# Editing a minibinder against a MarR family regulator

The target is a DNA-binding MarR family transcriptional regulator from Actinomycetes.

Target sequence: MASERSAPPPAGRSAAATKTVPPAADVSPFAMGLLLRQAHEQVAEAMDEVLRPFGIERRHLMVLMRLDADGPLSQRDLVVLTRHDKASMVRIVDDLERLGLASREAVVGDRRLRAVTLTDEGRRVFADAHRAATPAADSALQPLTAGEIAQLRGLLRRLTSR

Starting binder: SEREARQRAIANAAKSKEGRELLDEFAKKFGVKVDEDGKLTEEEAEKYLSWLKENHPDAYSMVIYKAEYYLDNQ

The two are predicted to dock like this:
């Protein structure tokens, strides 16, 4: 009776045989891009939520940020700095003017040159909106620890460095 | 100060490709060395602004507008 062969593992151990192929997104050439887009959308949704009471969106906040940091800018400058197309920038600046947060001001010496400039209200709204949006952006990464967020930020900064 | 505001305006304008090209054109023409930040001496900045006024009046107008804005909002 010495011809016993090894018994196969009990069926309960076949839980390790959950041989699911990773989802196609995880192994495809698009996997990283899809993850980055989803992460972006989560942060964007959280930011837009806190910006709603101010009557602005992330695209407006980005323009206000540039104007706060750099002072008056032409729309051409804003297109370059924010990487929006020209038509989108026209609409963003139109919105900001309608809200009283920025204005297109004629520049002495060139009738065709307009400087987009923060109003006093625009400076106040930017400060408040930026303050509200910063923790919202961070909380959207909530499944990650603070250390993981710092690592991710560093990796993304290197990836996008300028 | 007015000098500081002008320097800031010159440096800020040089952040764009077009602004940097103007600063580099001036630097080459007048034998001026300009660092990555676009910093000029006070004398060089005055010469640059005069040169811009004469040769690139739209760029001059924008730099002066920025300088006045910085001065008013310091």
């Amino acid at each position: 009776m010495a011809s016993e062969r090894s018994a196969p593992p009990p069926a309960g151990r076949s839980a390790a045989a959950t041989k699911t192929v990773p989802p196609a997104a995880d192994v495809s050439p698009f996997a990283m891009g899809l993850l980055l887009r989803q992460a972006h959308e989560q942060v964007a949704e959280a930011m837009d939520e806190v910006l709603r009471p101010f009557g602005i969106e992330r695209r407006h906040l980005m323009v206000l940020m540039r104007l706060d940091a750099d002072g008056p800018l032409s729309q051409r400058d804003l297109v370059v700095l924010t990487r929006h197309d020209k038509a989108s920038m026209v609409r963003i600046v139109d919105d900001l003017e309608r809200l009283g947060l920025a204005s297109r001001e004629a520049v002495v010496g060139d009738r065709r040159l307009r400087a987009v400039t923060l109003t006093d209200e625009g400076r106040r709204v930017f400060a408040d909106a930026h303050r509200a949006a910063t923790p919202a952006a961070d909380s959207a990464l909530q499944p990650l620890t603070a250390g993981e967020i710092a690592q991710l930020r560093g990796l993304l900064r290197r990836l996008t460095s300028r | 100060s007015e000098r500081e505001a002008r320097q800031r305006a010159i440096a800020n304008a040089a952040k764009s490709k077009e602004g940097r090209e103007l600063l580099d054109e001036f630097a080459k023409k007048f034998g001026v060395k300009v660092d990555e930040d676009g910093k000029l001496t006070e004398e060089e900045a005055e010469k640059y602004l005069s040169w811009l006024k004469e040769n690139h009046p739209d760029a001059y107008s924008m730099v002066i507008y920025k300088a006045e804005y910085y001065l008013d909002n310091q």

None of these binders has been made or tested, so every structure and outcome is a prediction.

## Variant 1: D58->Q, S61->P, K66->D, Y69->N

These edits fall in the binder's fourth helix. The starting design, our first incumbent, has no reliable placement on the target, so the old residues have no assignable partners. The set is predicted to be damaging. The variant also lacks a settled position, leaving no contacts to explain why.

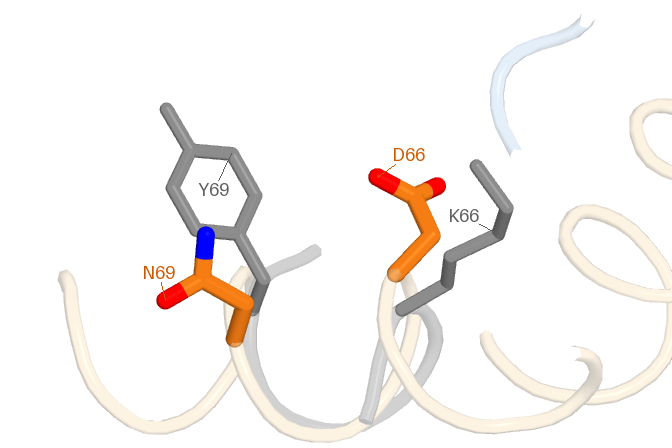
Y69->N and K66->D with the old binder overlaid on the new pose, old side chains gray and new ones orange; target residues, blue elsewhere, are too distant to draw. In every panel, a dashed line is a polar contact in that particular model; the text counts only contacts that most of the models share.

## Variant 2: N12->T, K15->H

Both positions lie in the binder's first helix, with no known partners. The pair is predicted to improve binding greatly and becomes the incumbent. A defined interface appears, with T12 and H15 resting against target D70: T12 hydrogen-bonds to its backbone, and H15 also forms a hydrogen bond with it. Together they probably provide an anchor.

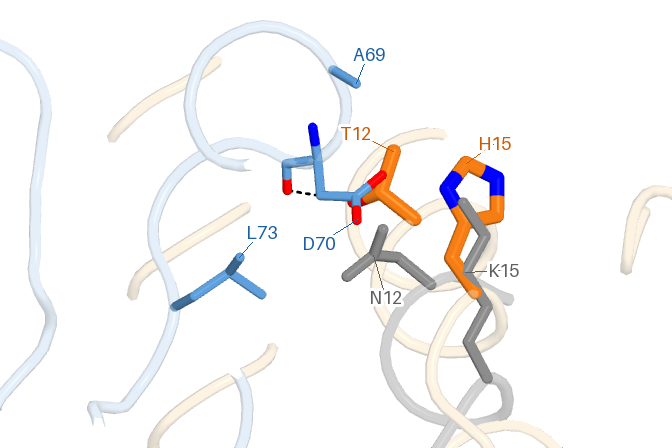
N12->T and K15->H beside target A69, D70 and L73.

## Variant 3: D58->Y, S61->P, Y65->M, Y69->F

Binder D58 sits near the like-charged target D110, and S61 grazes the same loop. Y65 and Y69 both lie against target P72 and hydrogen-bond to target T117 and R123, respectively. By the score, this variant is inferior. M65 and F69 retain most packing but lack the hydroxyls for those bonds, while Y58 and P61 make only glancing contact. Lost polar bonds may be responsible, as may proline's tendency to disturb helices.

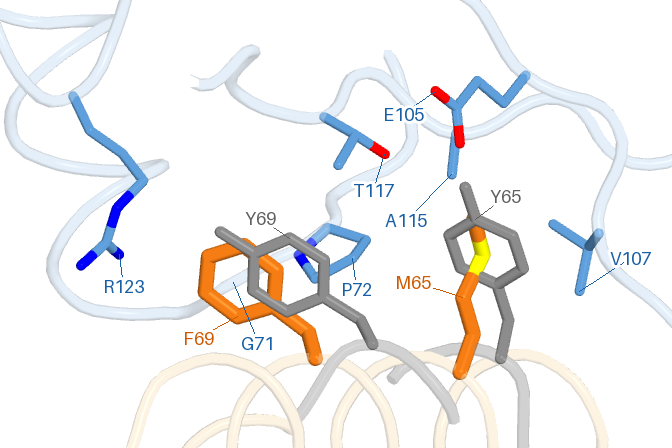
Y65->M and Y69->F among target residues including P72, T117 and R123.

## Variant 4: S61->H, M62->F, Y69->W, Y70->W

Binder S61 skims the target's V107–L113 stretch, and M62 contacts target S74, L113 and A115. Y69 and Y70 both meet target G71, hydrogen-bonding to target R123 and the D70 backbone, respectively. The edits are predicted to stabilize the complex, and all are carried forward.

H61 reaches target G109, and F62 covers target P72, L73, S74, V107 and A115. The tryptophans give up the tyrosine bonds, but W69 adds packing against target R123 and W70 against target A69 and D70. Binder N73 gains a backbone hydrogen bond with target R123. Broader aromatic coverage plausibly explains the gain, though no single edit can be credited.

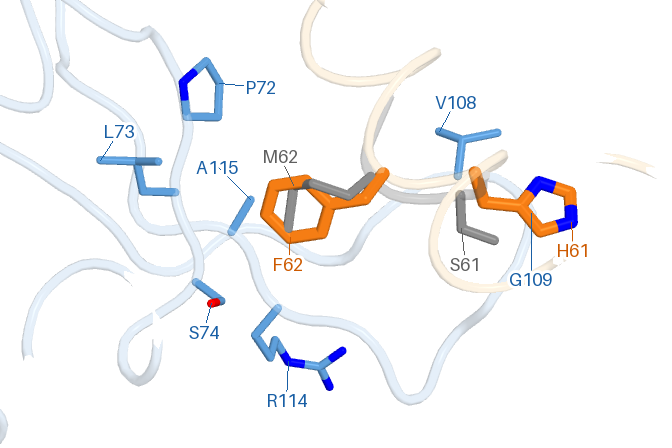
M62->F and S61->H near target P72, L73, S74, G109 and A115.

## Variant 5: E18->S, K66->M

Binder E18, in the second helix, forms a salt bridge with target R76 but also lies near the acidic target D77. K66 rests on target P72 and hydrogen-bonds to the backbone of target D70 and P72. The pair is predicted to impair binding severely. The binder no longer docks reliably, perhaps because serine cannot form the salt bridge and methionine cannot replace lysine's hydrogen bonds.

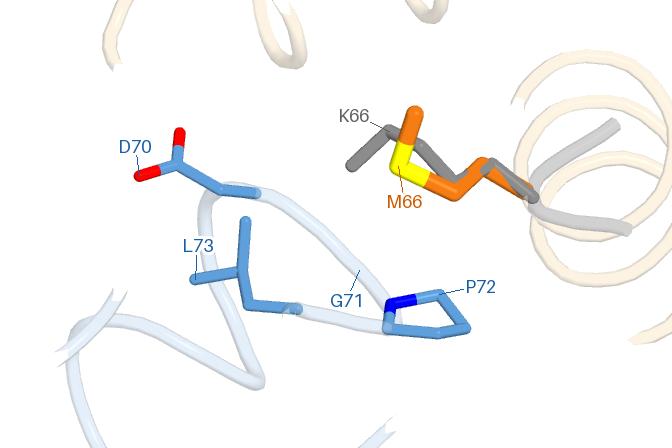
K66->M next to target D70, G71, P72 and L73.

## Variant 6: A13->T

Binder A13, in the first helix, has no consistent target partner. Threonine here is predicted to be damaging. It finds no steady partner either, so contacts do not explain the result; its weaker preference for helices might.

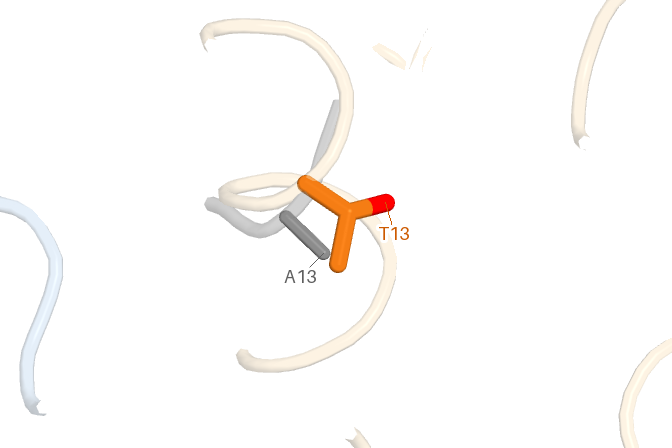
A13->T, with no target residue near enough to draw.

## Variant 7: D58->S

Binder D58 touches target L113 and brings a negative charge close to target D110. The edit is predicted to be advantageous, giving a new incumbent. S58 hydrogen-bonds to target D110, and binder H61 now also rests against that aspartate. A small neutral donor probably turns repulsion into a favorable contact.

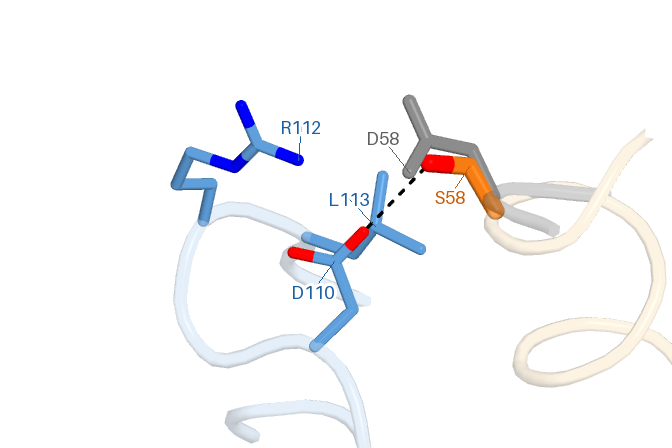
D58->S beside target D110, R112 and L113.

## Variant 8: H61->N

Binder H61 leans on the target loop at G109 and D110. Asparagine is predicted to destabilize the complex. N61 keeps the D110 contact and trades packing on G109 for a backbone hydrogen bond, while binder Y65 gains a bond to target E105. The loop may value histidine's flat ring above added hydrogen bonds.

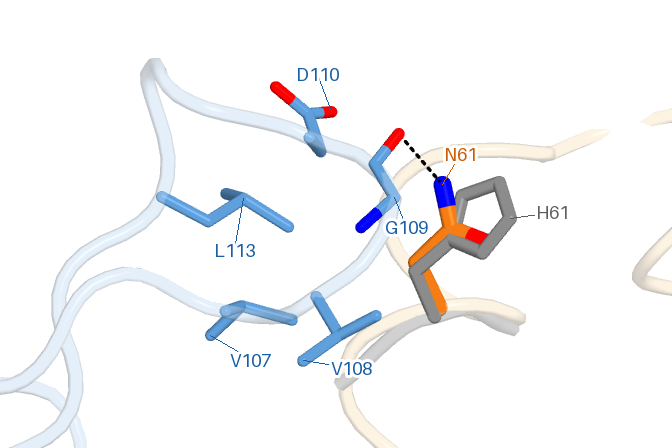
H61->N along target V107 to D110.

## Variant 9: T12->H, S58->K, H61->Y, K66->H

Binder T12 and K66 both hydrogen-bond to the backbone of target D70, while S58 and H61 hold the target's D110 loop. The variant is far inferior by the score. Its placement becomes uncertain, possibly because both regions are disturbed at once.

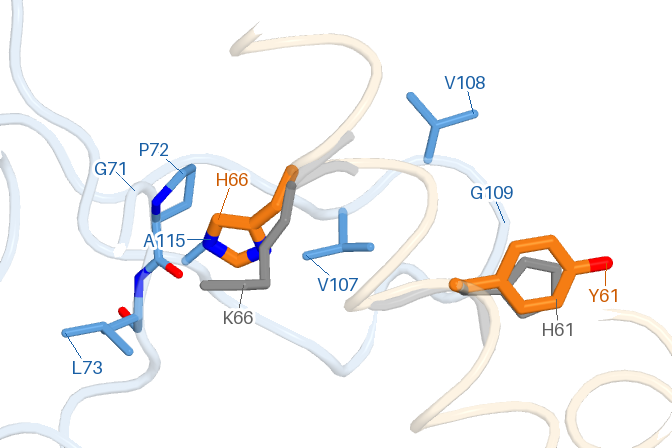
K66->H and H61->Y, overlaid on the earlier design's pose, near target P72 and G109.

## Variant 10: N73->M

Near the binder's C-terminus, N73 packs against target R123 and hydrogen-bonds to it, including through backbone. The edit is predicted to be tolerated, with no clear gain, so the incumbent stays. M73 keeps only the packing, suggesting that these bonds contribute little or that methionine's nonpolar contact compensates.

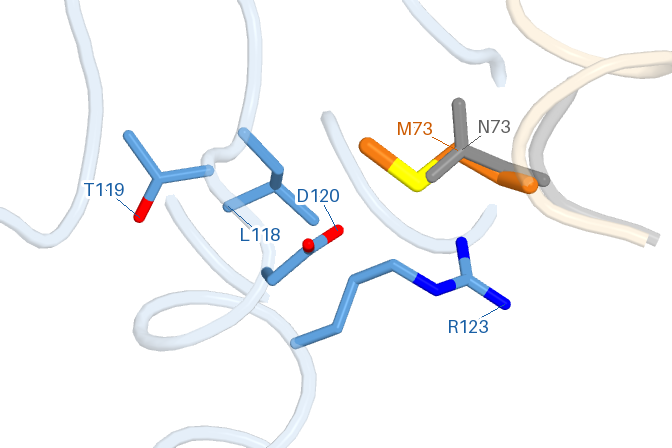
N73->M near target D120 and R123.

## Variant 11: T12->S, S58->A, F62->Y, W69->M

Binder T12 and S58 hydrogen-bond to target D70 and D110, respectively, while F62 and W69 both cover target P72. A large impairment of binding is predicted. No dependable pose remains. Three side chains shrink and position 62 gains a hydroxyl in largely nonpolar surroundings; any of these could contribute.

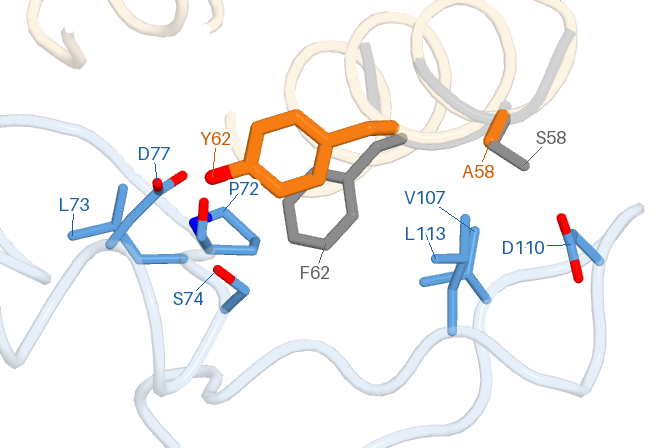
F62->Y and S58->A, overlaid on the earlier design's pose, near target P72, V107 and D110.

## Variant 12: H15->K, F62->M, W69->Y, W70->Y

These edits restore starting residues. Binder H15 bonds to target D70, and the three aromatics cover the target's A69–S74 stretch and nearby strands. The combination is predicted to be strongly destabilizing. K15 forms a salt bridge with target D70 and the tyrosines regain their hydrogen bonds, but M62 loses target P72, L73 and V107. Binder T12 also loses its backbone bond to the target. The polar gains apparently cannot repay these losses.

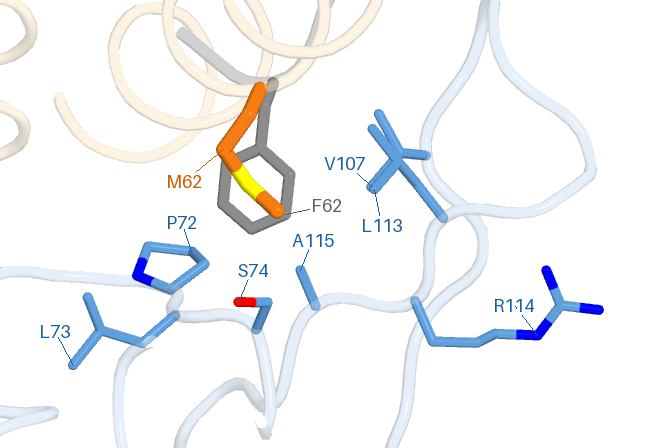
F62->M among target P72, L73, S74, V107 and A115.

## Variant 13: F62->Y, Y65->E, K66->N, N73->K

Binder F62, Y65 and K66 all touch target P72, and N73 meets target R123. This set is predicted to be highly damaging. The model cannot place the binder with confidence. Plausibly, the more polar residues suit the proline poorly, and K73 would bring positive charge toward the target's arginine.

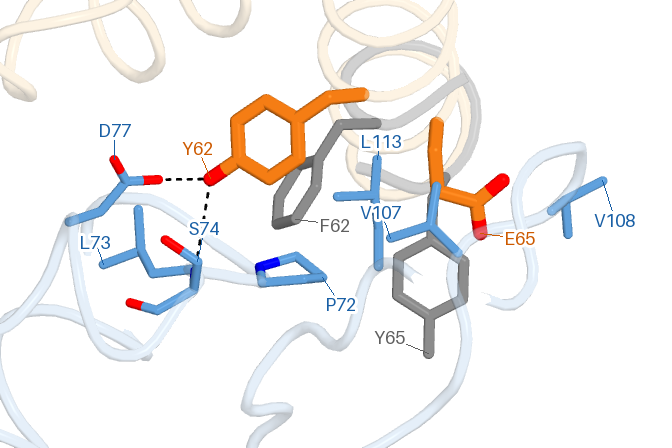
F62->Y and Y65->E near target P72, S74, D77 and V107.

## Variant 14: F62->W, K66->R

Binder F62 fills the patch between target P72 and A115, and K66 bonds to the backbone of target D70 and P72. By the score, the pair is markedly inferior. W62 extends to target L113 and R114. R66 gains a salt bridge with target D77 but loses the D70 bond and the packing on P72. Binder Y65 switches its hydrogen bond from target T117 to E105, and H15 shifts its packing from target D70 to L81. The bulkier pair may displace the binder despite making new contacts.

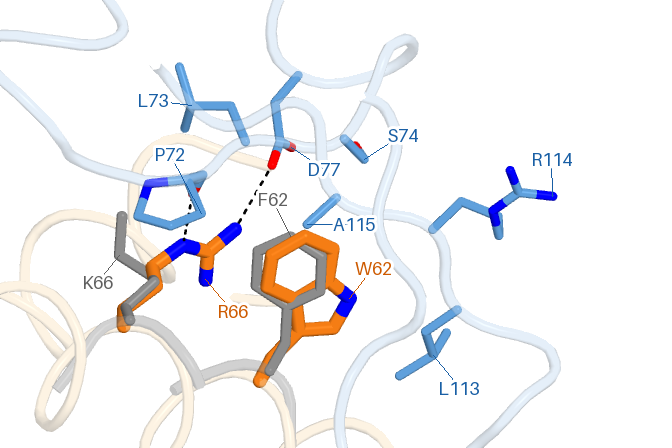
F62->W and K66->R near target P72, D77, L113 and R114.

## Variant 15: H15->K, W69->Y

Binder H15 hydrogen-bonds to target D70, and W69 spans target G71, P72, T117 and R123. The edits are predicted to impair binding. K15 makes a salt bridge with target D70 and Y69 hydrogen-bonds to target R123, but packing on that arginine disappears, as does binder K66's packing on target P72. The loss is milder than in variant 12, suggesting that F62, W70 or both also matter.

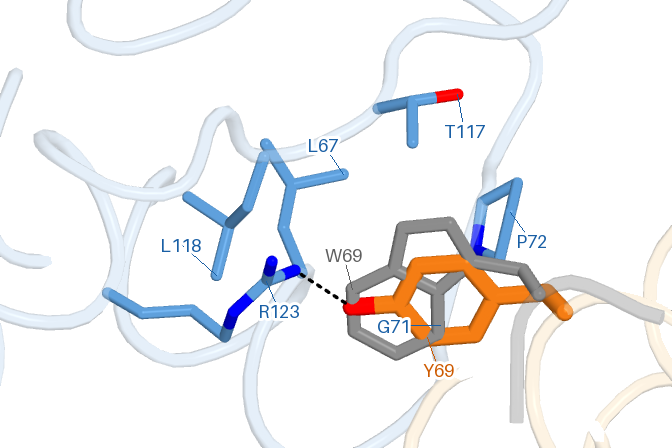
W69->Y beside target G71, P72, T117 and R123.

## Variant 16: K66->V

Binder K66 lays its chain over target P72 and hydrogen-bonds to the backbone of target D70 and P72. This single edit is predicted to destabilize the complex greatly. V66 still touches the proline but makes neither bond, and binder F62 loses its own proline contact. Lysine's reach and terminal amine therefore appear important, consistent with the other substitutions tried here.

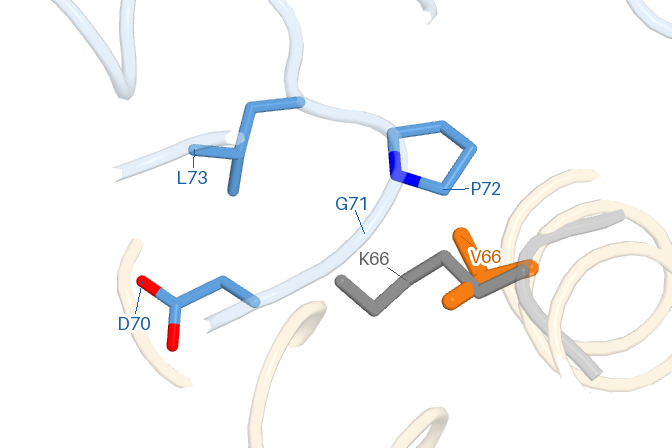
K66->V against target D70, G71, P72 and L73.

## Variant 17: H61->F, F62->W, K66->A, N73->E

Binder H61 contacts target G109 and D110, F62 and K66 share target P72, and N73 bonds to target R123. The changes are predicted to be severely damaging. No trustworthy pose emerges. Removing the lysine is a likely contributor given variant 16, although the other edits are not separated from it.

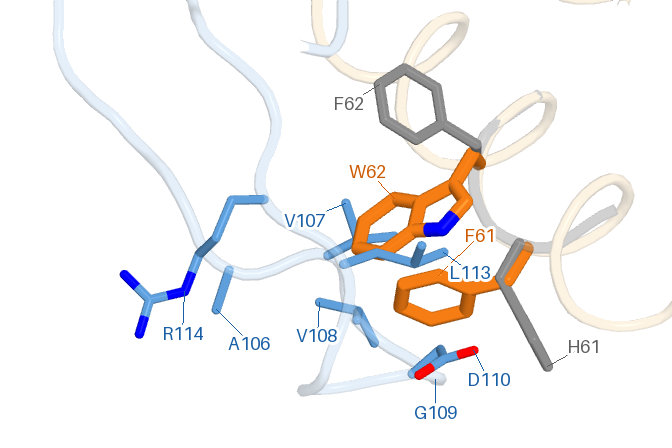
F62->W and H61->F, overlaid on the earlier design's pose, near target V107, G109, D110 and L113.

## The final design

The best design is variant 7, which carries N12->T, K15->H, D58->S, S61->H, M62->F, Y69->W and Y70->W. It has a confidently modelled interface and is predicted to bind far better than the start.

Final binder: SEREARQRAIATAAHSKEGRELLDEFAKKFGVKVDEDGKLTEEEAEKYLSWLKENHPSAYHFVIYKAEWWLDNQ

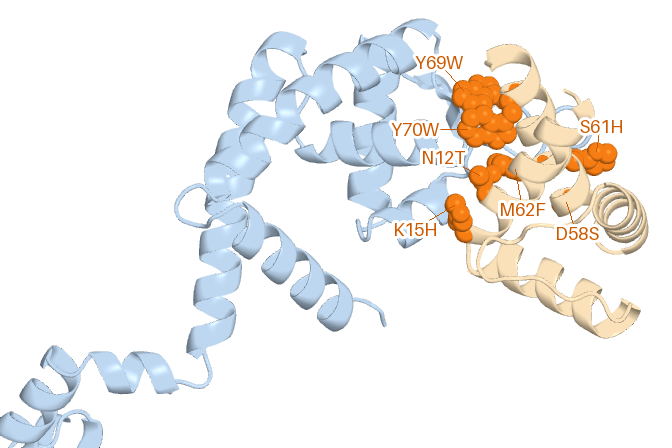
The whole complex, with target pale blue, binder pale orange and side chains differing from the start as orange spheres.

## What the predictions favor

The predictions favor a binder that surrounds the target's D70–S74 stretch. Binder T12 and H15 supply hydrogen bonds to target D70, while F62, Y65, W69 and W70 provide aromatic cover over that stretch and neighboring V107, A115 and T117. These residues were tested only in groups. The clearest single-position requirement is lysine at binder 66, reaching the target backbone.

At the target's D110 loop, the predictions favor a small neutral donor at binder 58 and histidine over asparagine at 61. Binder 73 accepts asparagine or methionine against target R123, and binder 13 does better as alanine than threonine.

They disfavor an acid at binder 58, replacing K66, and trading aromatic packing for extra polar bonds. Further bulk is no sure remedy: both variants with tryptophan at binder 62 fare badly, although both also change K66.